# Minibinder mutants against a SigE family sigma factor

The target is a SigE family RNA polymerase sigma factor.

Target sequence: MSPDLEQSFDEFVAGRYTALRRTGYLLSGDWHLAEDLVQITLVKLYARWPRLRDPESAAGYARTTLVRSYIDTRRRRRSHEVTAPDVPDAPGAGASEDPERRLALLSALAQVTPAYRAALVLRFWEDQTIEATAAVLRQSTGTVKSNTSRGLAQLRTILGDSLHEIAAL

Starting binder sequence: MTYEELKEALFEAARRHPGNKNLRFLLYAVVELALIEESEENGLSEEEFDRKDEELHREFKELREELRRLAAQ

The two are predicted to dock like this:
């Protein structure tokens, strides 16, 4: 890869690393796994970098790669041991956020069925349409709609009174 | 409280806390639930719901960009 392409790659990564890691954590509930998913994503992004023409294409590729790598990891393991435990947040993360409110959300997301959780993260954290979410997850739009609705219902039940407190802000 | 009233109230709450991305996620989830419930109560067709959902997600995107500007101040 040329020096100019390598510099643009480094700048892209520097600008988006934290966001990719955070998405990985929201999907998995596990900072160690989130770091692994980001590393897998960056290796694949680097190999494809000369073919990506603009920042939006690169961001889309990175998102898709991150999410699909997570799904592949979960499928291979077929256990909740790696992806579902109630794992405390890393200290000091998100200094501009309420730590207790942040912990409650992450703990609640970890209890949502993984397929439903992936739909929620893409739809509401990554601002993806139903169609874009379906493409990333390799699902029908009907499945994405169903998983979104079911994931929101689970999240409401898990959060209970905490959800009312958050909505009352 | 109507869906539109709830949505506006929650968007205002997000504006009061523009750097709180977890709050933003939860508010979007609550607004989406409210849209689903209103659509069921009003008997909206799947096509009508999809159109309203696409509009809502455009509003989410606009709000996200506004929140970034507010957080940078």
């Amino acid at each position: 890869m040329s020096p100019d392409l390598e510099q643009s790659f480094d700048e892209f990564v520097a600008g988006r690393y934290t966001a990719l890691r955070r998405t990985g954590y929201l999907l998995s509930g596990d900072w160690h796994l989130a770091e692994d998913l980001v590393q897998i994503t960056l290796v694949k992004l680097y190999a494809r970098w000369p073919r990506l023409r603009d920042p939006e294409s690169a961001a889309g590729y990175a998102r898709t790669t991150l999410v699909r790598s997570y799904i592949d990891t979960r499928r291979r393991r077929r256990s909740h041991e790696v992806t579902a435990p109630d794992v405390p947040d890393a200290p000091g993360a998100g200094a501009s956020e309420d730590p207790e409110r942040r912990l409650a959300l992450l703990s609640a997301l970890a209890q949502v069925t993984p397929a439903y959780r992936a739909a929620l993260v893409l739809r509401f954290w990554e601002d993806q349409t139903i169609e874009a979410t379906a493409a990333v997850l390799r699902q029908s739009t009907g499945t994405v709609k169903s998983n979104t609705s079911r994931g929101l219902a689970q999240l409401r039940t898990i959060l209970g009174d905490s959800l009312h407190e958050i909505a009352a802000l | 409280m109507t869906y539109e009233e709830l949505k506006e109230a929650l968007f205002e709450a997000a504006r009061r806390h523009p750097g709180n991305k977890n709050l933003r996620f939860l508010l979007y989830a609550v607004v989406e639930l409210a849209l689903i419930e209103e659509s069921e109560e009003n008997g909206l067709s799947e096509e009508e719901f999809d159109r309203k959902d696409e509009e809502l997600h455009r509003e989410f995107k606009e709000l996200r960009e506004e929140l970034r500007r507010l957080a940078a101040q």

All structures here, and the effect of every change, are inferred from computer prediction rather than measured.

## 1. Binder position 21

Is the binder worse with phenylalanine in place of Lys21?

Result: Yes, it is predicted to bind far worse, so the starting sequence remains the working design. Lys21, in the binder's second helix, lies against target Trp125. The mutant cannot be reliably placed on the target, which suggests that a rigid ring suits this site less well than a flexible, charged chain.

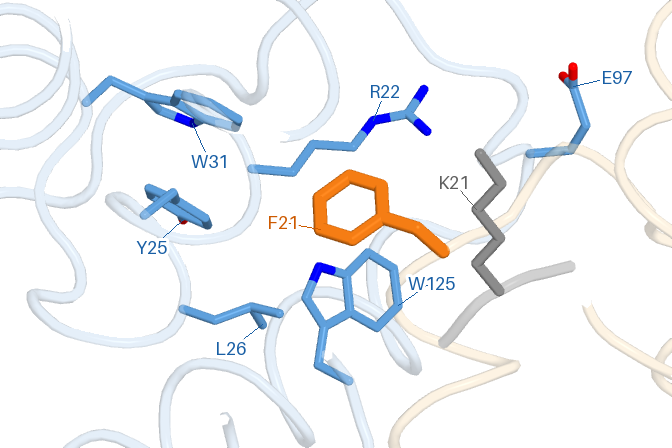
Phenylalanine (new, orange) in place of Lys21 (old, gray), with target Arg22 and Trp125 (blue). Here and below, any dashes link polar atoms that lie close in one sampled model; the discussion ignores those that don't recur across predictions.

## 2. Binder position 10

Is valine in place of Leu10 affinity-enhancing, affinity-reducing or affinity-neutral?

Result: Affinity-enhancing, by prediction, and the change is kept. Leu10, in the first helix, rests on target Ala167, which the shorter valine only grazes. Binder Leu27 now meets target Ile166, so the smaller side chain may let nearby hydrophobic surfaces settle together.

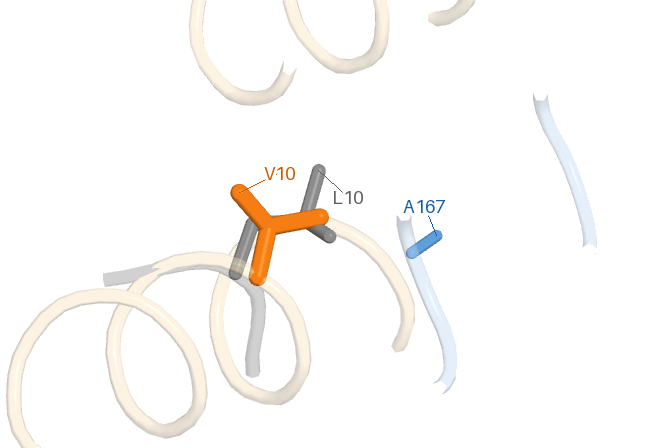
Valine in place of Leu10, with target Ala167.

## 3. Binder position 33

Is tryptophan in place of Leu33 a gain or a loss for binding?

Result: A predicted gain, and it joins the working design. The large ring keeps this second-helix position against target Leu152 and Arg156 and also reaches target Ala153. Broader coverage may help, as may a new salt bridge from binder Glu32 to target Arg123, although some packing elsewhere is lost.

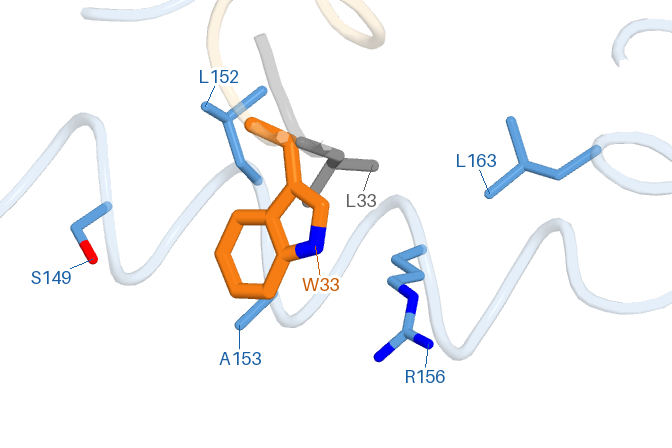
Tryptophan in place of Leu33, with target Leu152, Ala153 and Arg156.

## 4. Binder positions 16, 21 and 28

Is a mutant with asparagine in place of Arg16, arginine in place of Lys21 and phenylalanine in place of Tyr28 worse at binding than the working design?

Result: Yes, it is predicted to be worse and is dropped. Asn16 loses the hydrogen bond to the backbone of target Leu169, and Phe28 hardly reaches target Phe124. Arg21 still leans on target Trp125. Either loss could matter, but the three changes cannot be judged separately.

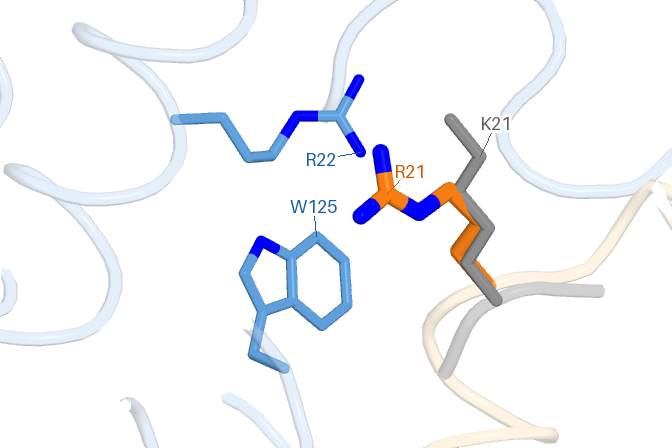
Arginine in place of Lys21, with target Arg22 and Trp125.

## 5. Binder position 53

Is leucine in place of Asp53 likely to make the binder stickier?

Result: No, it is computed to be far less sticky, so Asp53 stays. This third-helix aspartate forms a salt bridge with target Arg123, whereas leucine merely brushes target Ile130. In this design, that seems a poor return for a charge pair.

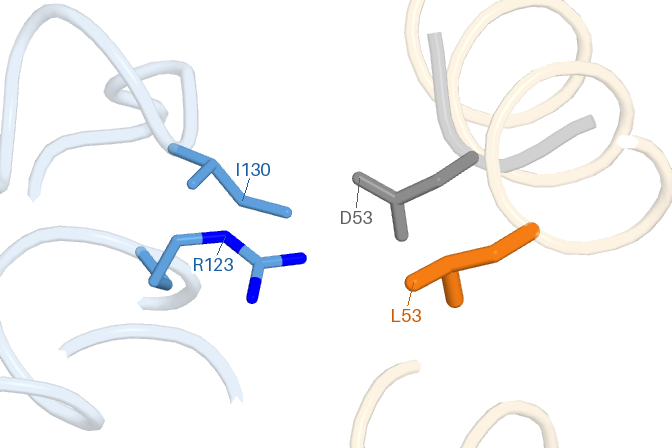
Leucine in place of Asp53, with target Arg123 and Ile130.

## 6. Binder positions 28, 32 and 33

Should you prioritize a mutant with arginine in place of Tyr28, threonine in place of Glu32 and leucine in place of Trp33?

Result: Yes, predicted binding rises, and all three changes are kept. Arg28 and Thr32 preserve packing against target Phe124, which binder Ala29 now joins. Yet Thr32 gives up the salt bridge to target Arg123, Arg28 puts a like charge near it, and the restored Leu33 leaves target Ala153. The contacts do not readily explain the gain.

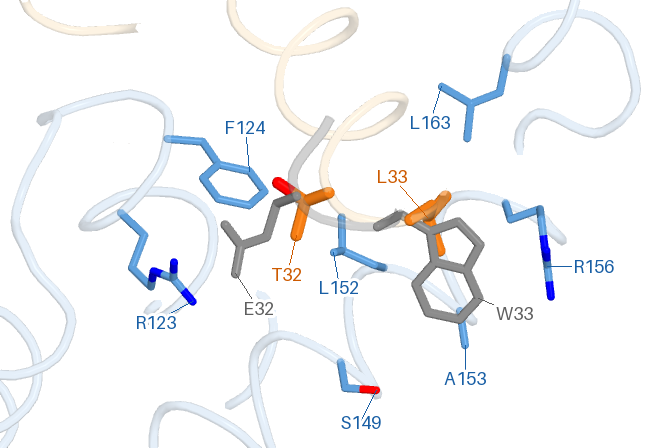
Leucine in place of Trp33 and threonine in place of Glu32, with target Arg123, Phe124 and Leu152.

## 7. Binder positions 23, 50 and 53

Is the binder worse with valine in place of Leu23, tryptophan in place of Asp50 and glutamine in place of Asp53?

Result: Yes, modelled binding is far worse, and the working design stands. The third helix loses salt bridges from Asp50 to target Lys145 and from Asp53 to target Arg123, while Val23 makes no lasting contact. Trp50 lies against target Ile130 and Lys145, apparently without compensating.

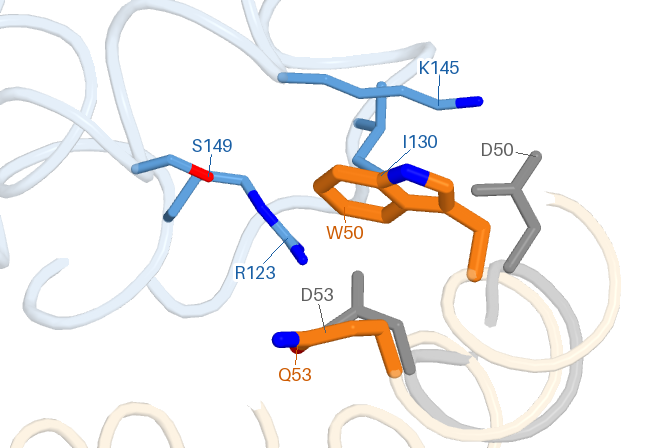
Tryptophan in place of Asp50 and glutamine in place of Asp53, with target Arg123, Ile130 and Lys145.

## 8. Binder position 25

Does arginine in place of Phe25 enhance affinity, reduce it or leave it alone?

Result: It greatly reduces predicted affinity and is discarded. Phe25 projects from the second helix among target Leu105, Leu109, Leu120, Phe124 and Trp125. Arginine yields no dependable complex, probably because burying a charge in this oily pocket is costly.

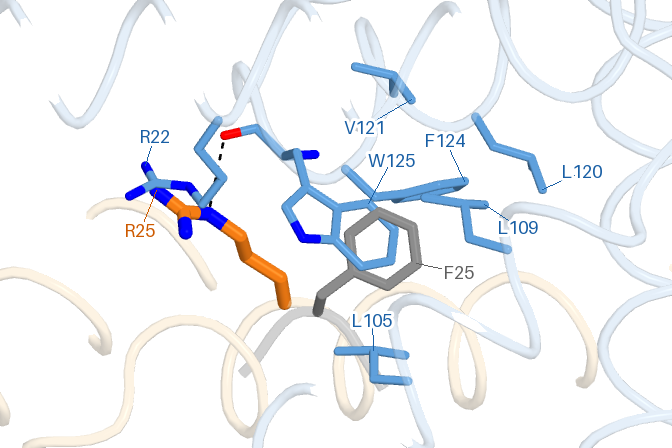
Arginine in place of Phe25, with target Leu105, Leu109, Phe124 and Trp125.

## 9. Binder position 28

Would you call glutamate in place of Arg28 a gain or a loss?

Result: A large predicted loss, so Arg28 stays. Glutamate removes the like charge beside target Arg123 and still touches target Phe124, although binder Ala29 no longer does. Charge alone would suggest an improvement, and the contacts leave the drop unexplained.

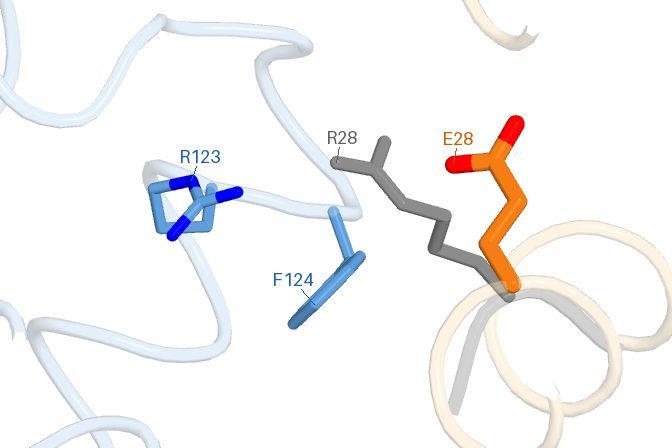
Glutamate in place of Arg28, with target Arg123 and Phe124.

## 10. Binder positions 22, 28 and 33

Is binding worse with glutamate in place of Asn22, tyrosine in place of Arg28 and tyrosine in place of Leu33?

Result: Yes, it is computed to be worse, and none is kept. Glu22 adds a salt bridge to target Arg22, Tyr28 removes the like charge near target Arg123, and Tyr33 reaches target Ala153. Binder Ala29 slips off target Phe124, but these mostly favorable shifts do not account for the decline.

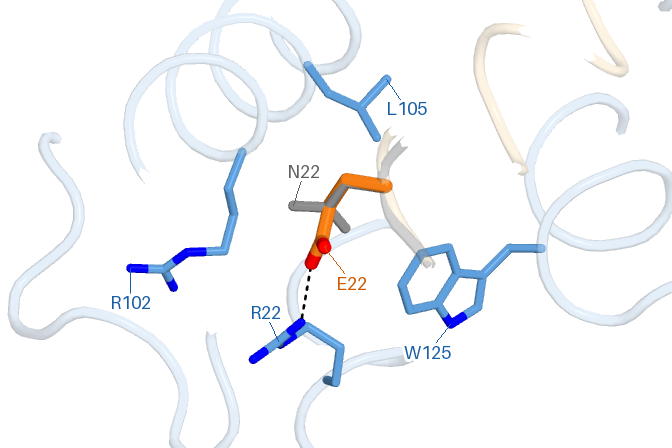
Glutamate in place of binder Asn22, with target Arg22, Arg102 and Trp125.

## 11. Binder position 20

Is aspartate in place of Asn20 likely to make the binder stickier?

Result: Yes, it is expected to be stickier, and Asp20 enters the working design. Asn20, in the loop before the second helix, only skims target Asp98. Aspartate hydrogen-bonds to that residue's backbone, rests against target Glu97 and forms a salt bridge with target Arg101. The added charge plausibly anchors the loop.

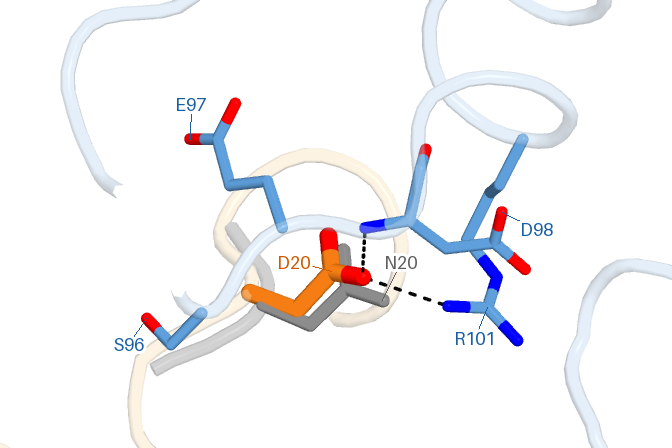
Aspartate in place of Asn20, with target Glu97, Asp98 and Arg101.

## 12. Binder positions 22, 28 and 36

Does a mutant with aspartate in place of Asn22, glutamate in place of Arg28 and leucine in place of Ile36 deserve priority?

Result: No, predicted binding falls steeply, so it is set aside. Asp22 pairs with target Arg22 and Arg102 but trades a hydrogen bond to target Glu97 for a close like charge. Leu36 keeps the contact with target Ser149. Glu28, already damaging alone, may contribute.

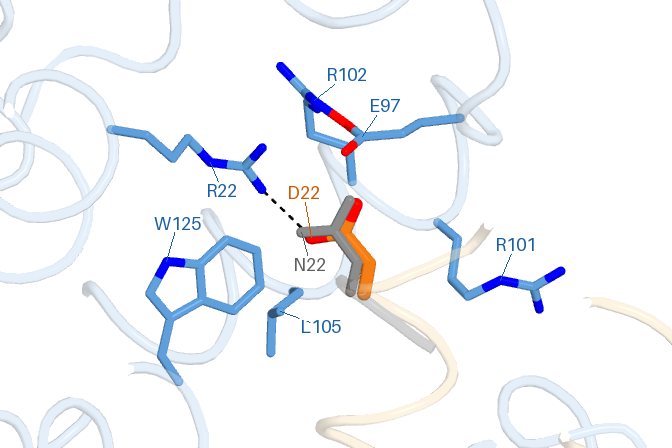
Aspartate in place of binder Asn22, with target Arg22, Glu97 and Arg102.

## 13. Binder positions 17, 29 and 53

Is the binder worse with arginine in place of His17, lysine in place of Ala29 and glutamate in place of Asp53?

Result: Yes, far worse in the prediction, and nothing is carried forward. In the working design, loop residue His17 grazes target Ala168, Ala29 brushes target Phe124 and Leu152, and Asp53 pairs with target Arg123. The mutant has no trustworthy placement. Lysine facing a hydrophobic patch is one possible cause.

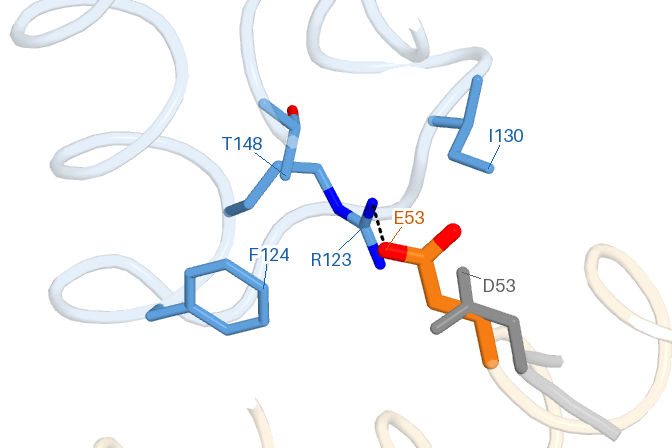
Glutamate in place of Asp53, with target Arg123 and Ile130.

## 14. Binder position 25

How would you categorize glutamine in place of Phe25: affinity-enhancing, reducing or neutral?

Result: Strongly affinity-reducing, as modelled, so Phe25 stays. Again no convincing complex emerges. Since a neutral polar side chain also fails, the pocket around target Leu105 and Phe124 seems to need hydrophobic bulk.

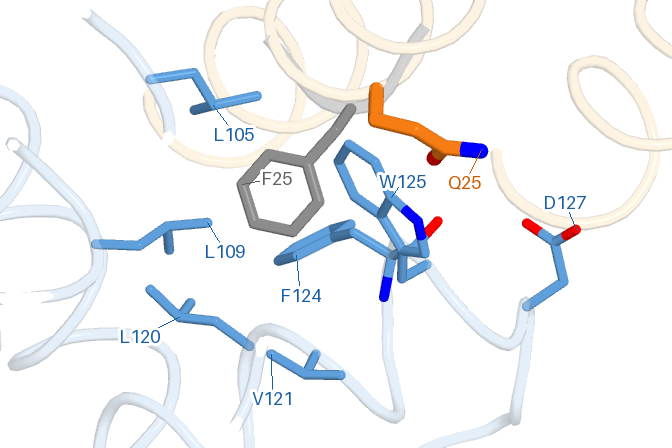
Glutamine in place of Phe25, with target Leu105, Leu120 and Phe124.

## 15. Binder positions 20, 26 and 32

Do arginine in place of Asp20, serine in place of Leu26 and phenylalanine in place of Thr32 add up to a gain or a loss?

Result: A large computed loss, leaving the working design unchanged. The mutant's position on the target is uncertain. Arg20 could repel target Arg101, Ser26 could forfeit leucine's packing against target Leu105 and Ile166, and Phe32 could crowd target Phe124 and Leu152.

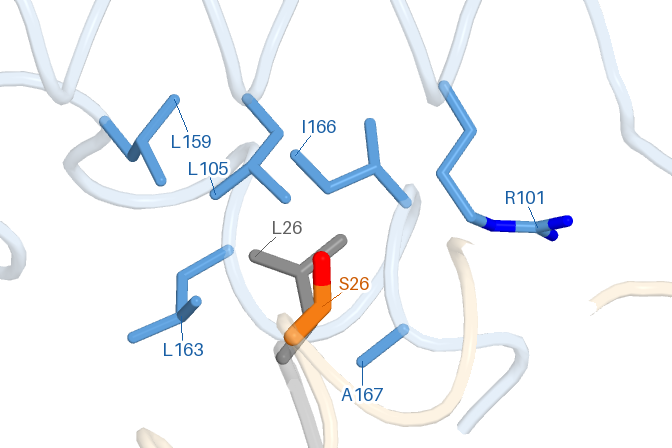
Serine in place of Leu26, laid onto the working design's pose, with target Arg101, Leu105 and Ile166.

## 16. Binder positions 32, 33 and 53

Is a mutant with glutamate in place of Thr32, tyrosine in place of Leu33 and leucine in place of Asp53 worse at binding?

Result: No, it is predicted to be about equivalent, and it is not adopted. Leu53 abandons target Arg123 for target Ile130, Glu32 takes up the salt bridge, and Tyr33 adds target Ala153. Glu32 is also present in mutant 5, where Leu53 fares badly, so that bridge alone cannot explain the tolerance. Leucine's closer packing here may help.

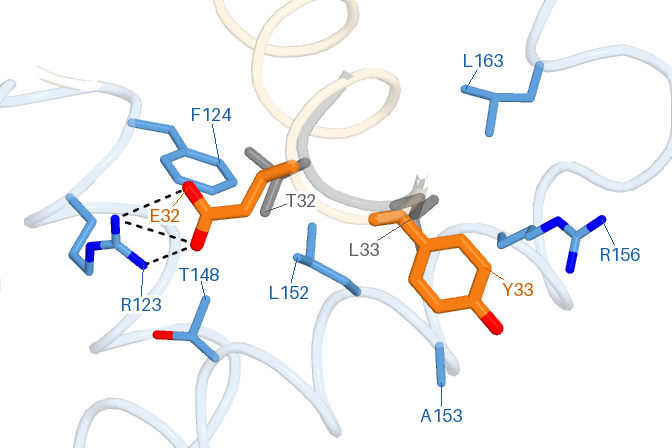
Tyrosine in place of Leu33 and glutamate in place of Thr32, with target Arg123, Leu152 and Ala153.

## 17. Binder positions 29, 37 and 64

Are valine in place of Ala29, aspartate in place of Glu37 and histidine in place of Arg64 likely to make the binder stickier?

Result: No, expected binding is about unchanged, and the working design stands. Val29 nestles against target Phe124, Leu152 and Leu155, and Asp37 retains the salt bridge to target Arg156. His64 offers target Asp127 a hydrogen bond instead of a salt bridge, and binder Glu46 loses its pairing with target Lys145. Gains and losses may cancel.

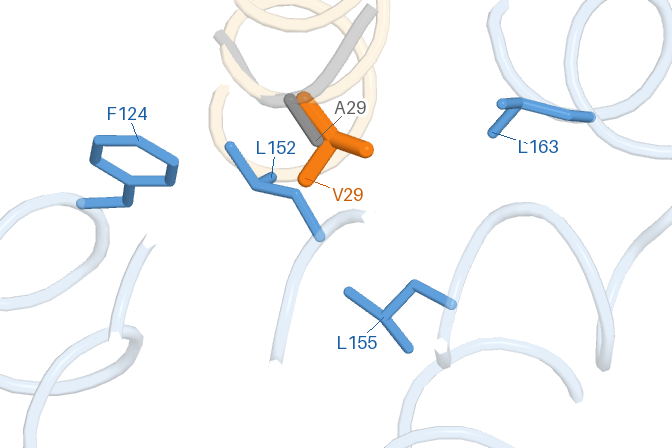
Valine in place of Ala29, with target Phe124, Leu152 and Leu155.

## The best design and what the predictions favor

Mutant 11 is best overall and is predicted to bind far better than the start. It carries Val10, Asp20, Arg28 and Thr32, with Leu33 restored.

Final binder sequence: MTYEELKEAVFEAARRHPGDKNLRFLLRAVVTLALIEESEENGLSEEEFDRKDEELHREFKELREELRRLAAQ

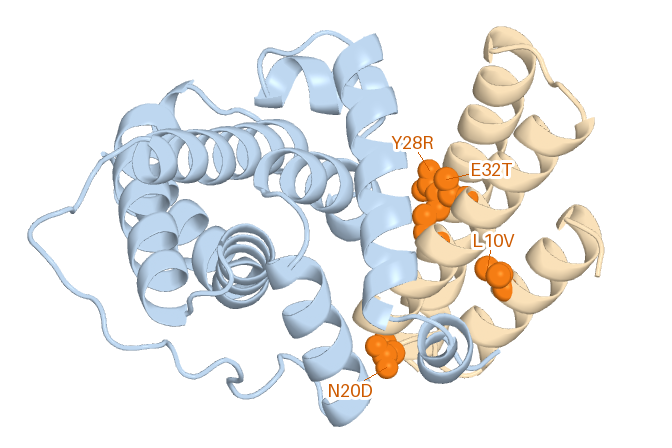
The final complex, with the target pale blue, the binder pale orange and side chains that differ from the start as orange spheres.

The predictions favor a hydrophobic face on the binder's second helix: Phe25 in the target's leucine and aromatic pocket, Leu26 beside it, and leucine or an aromatic ring at 33 against target Leu152. Around it, they favor valine over leucine at 10, lysine at 21 and aspartate at 20 facing target Arg101. Arg28 and Thr32 are favored as part of a group of changes. Acidic side chains at 37, 50 and 53 match target Arg156, Lys145 and Arg123, although one combination tolerates leucine at 53.

They argue against polar or charged side chains at binder position 25, phenylalanine at 21 and glutamate at 28, however inviting the nearby target arginine looks.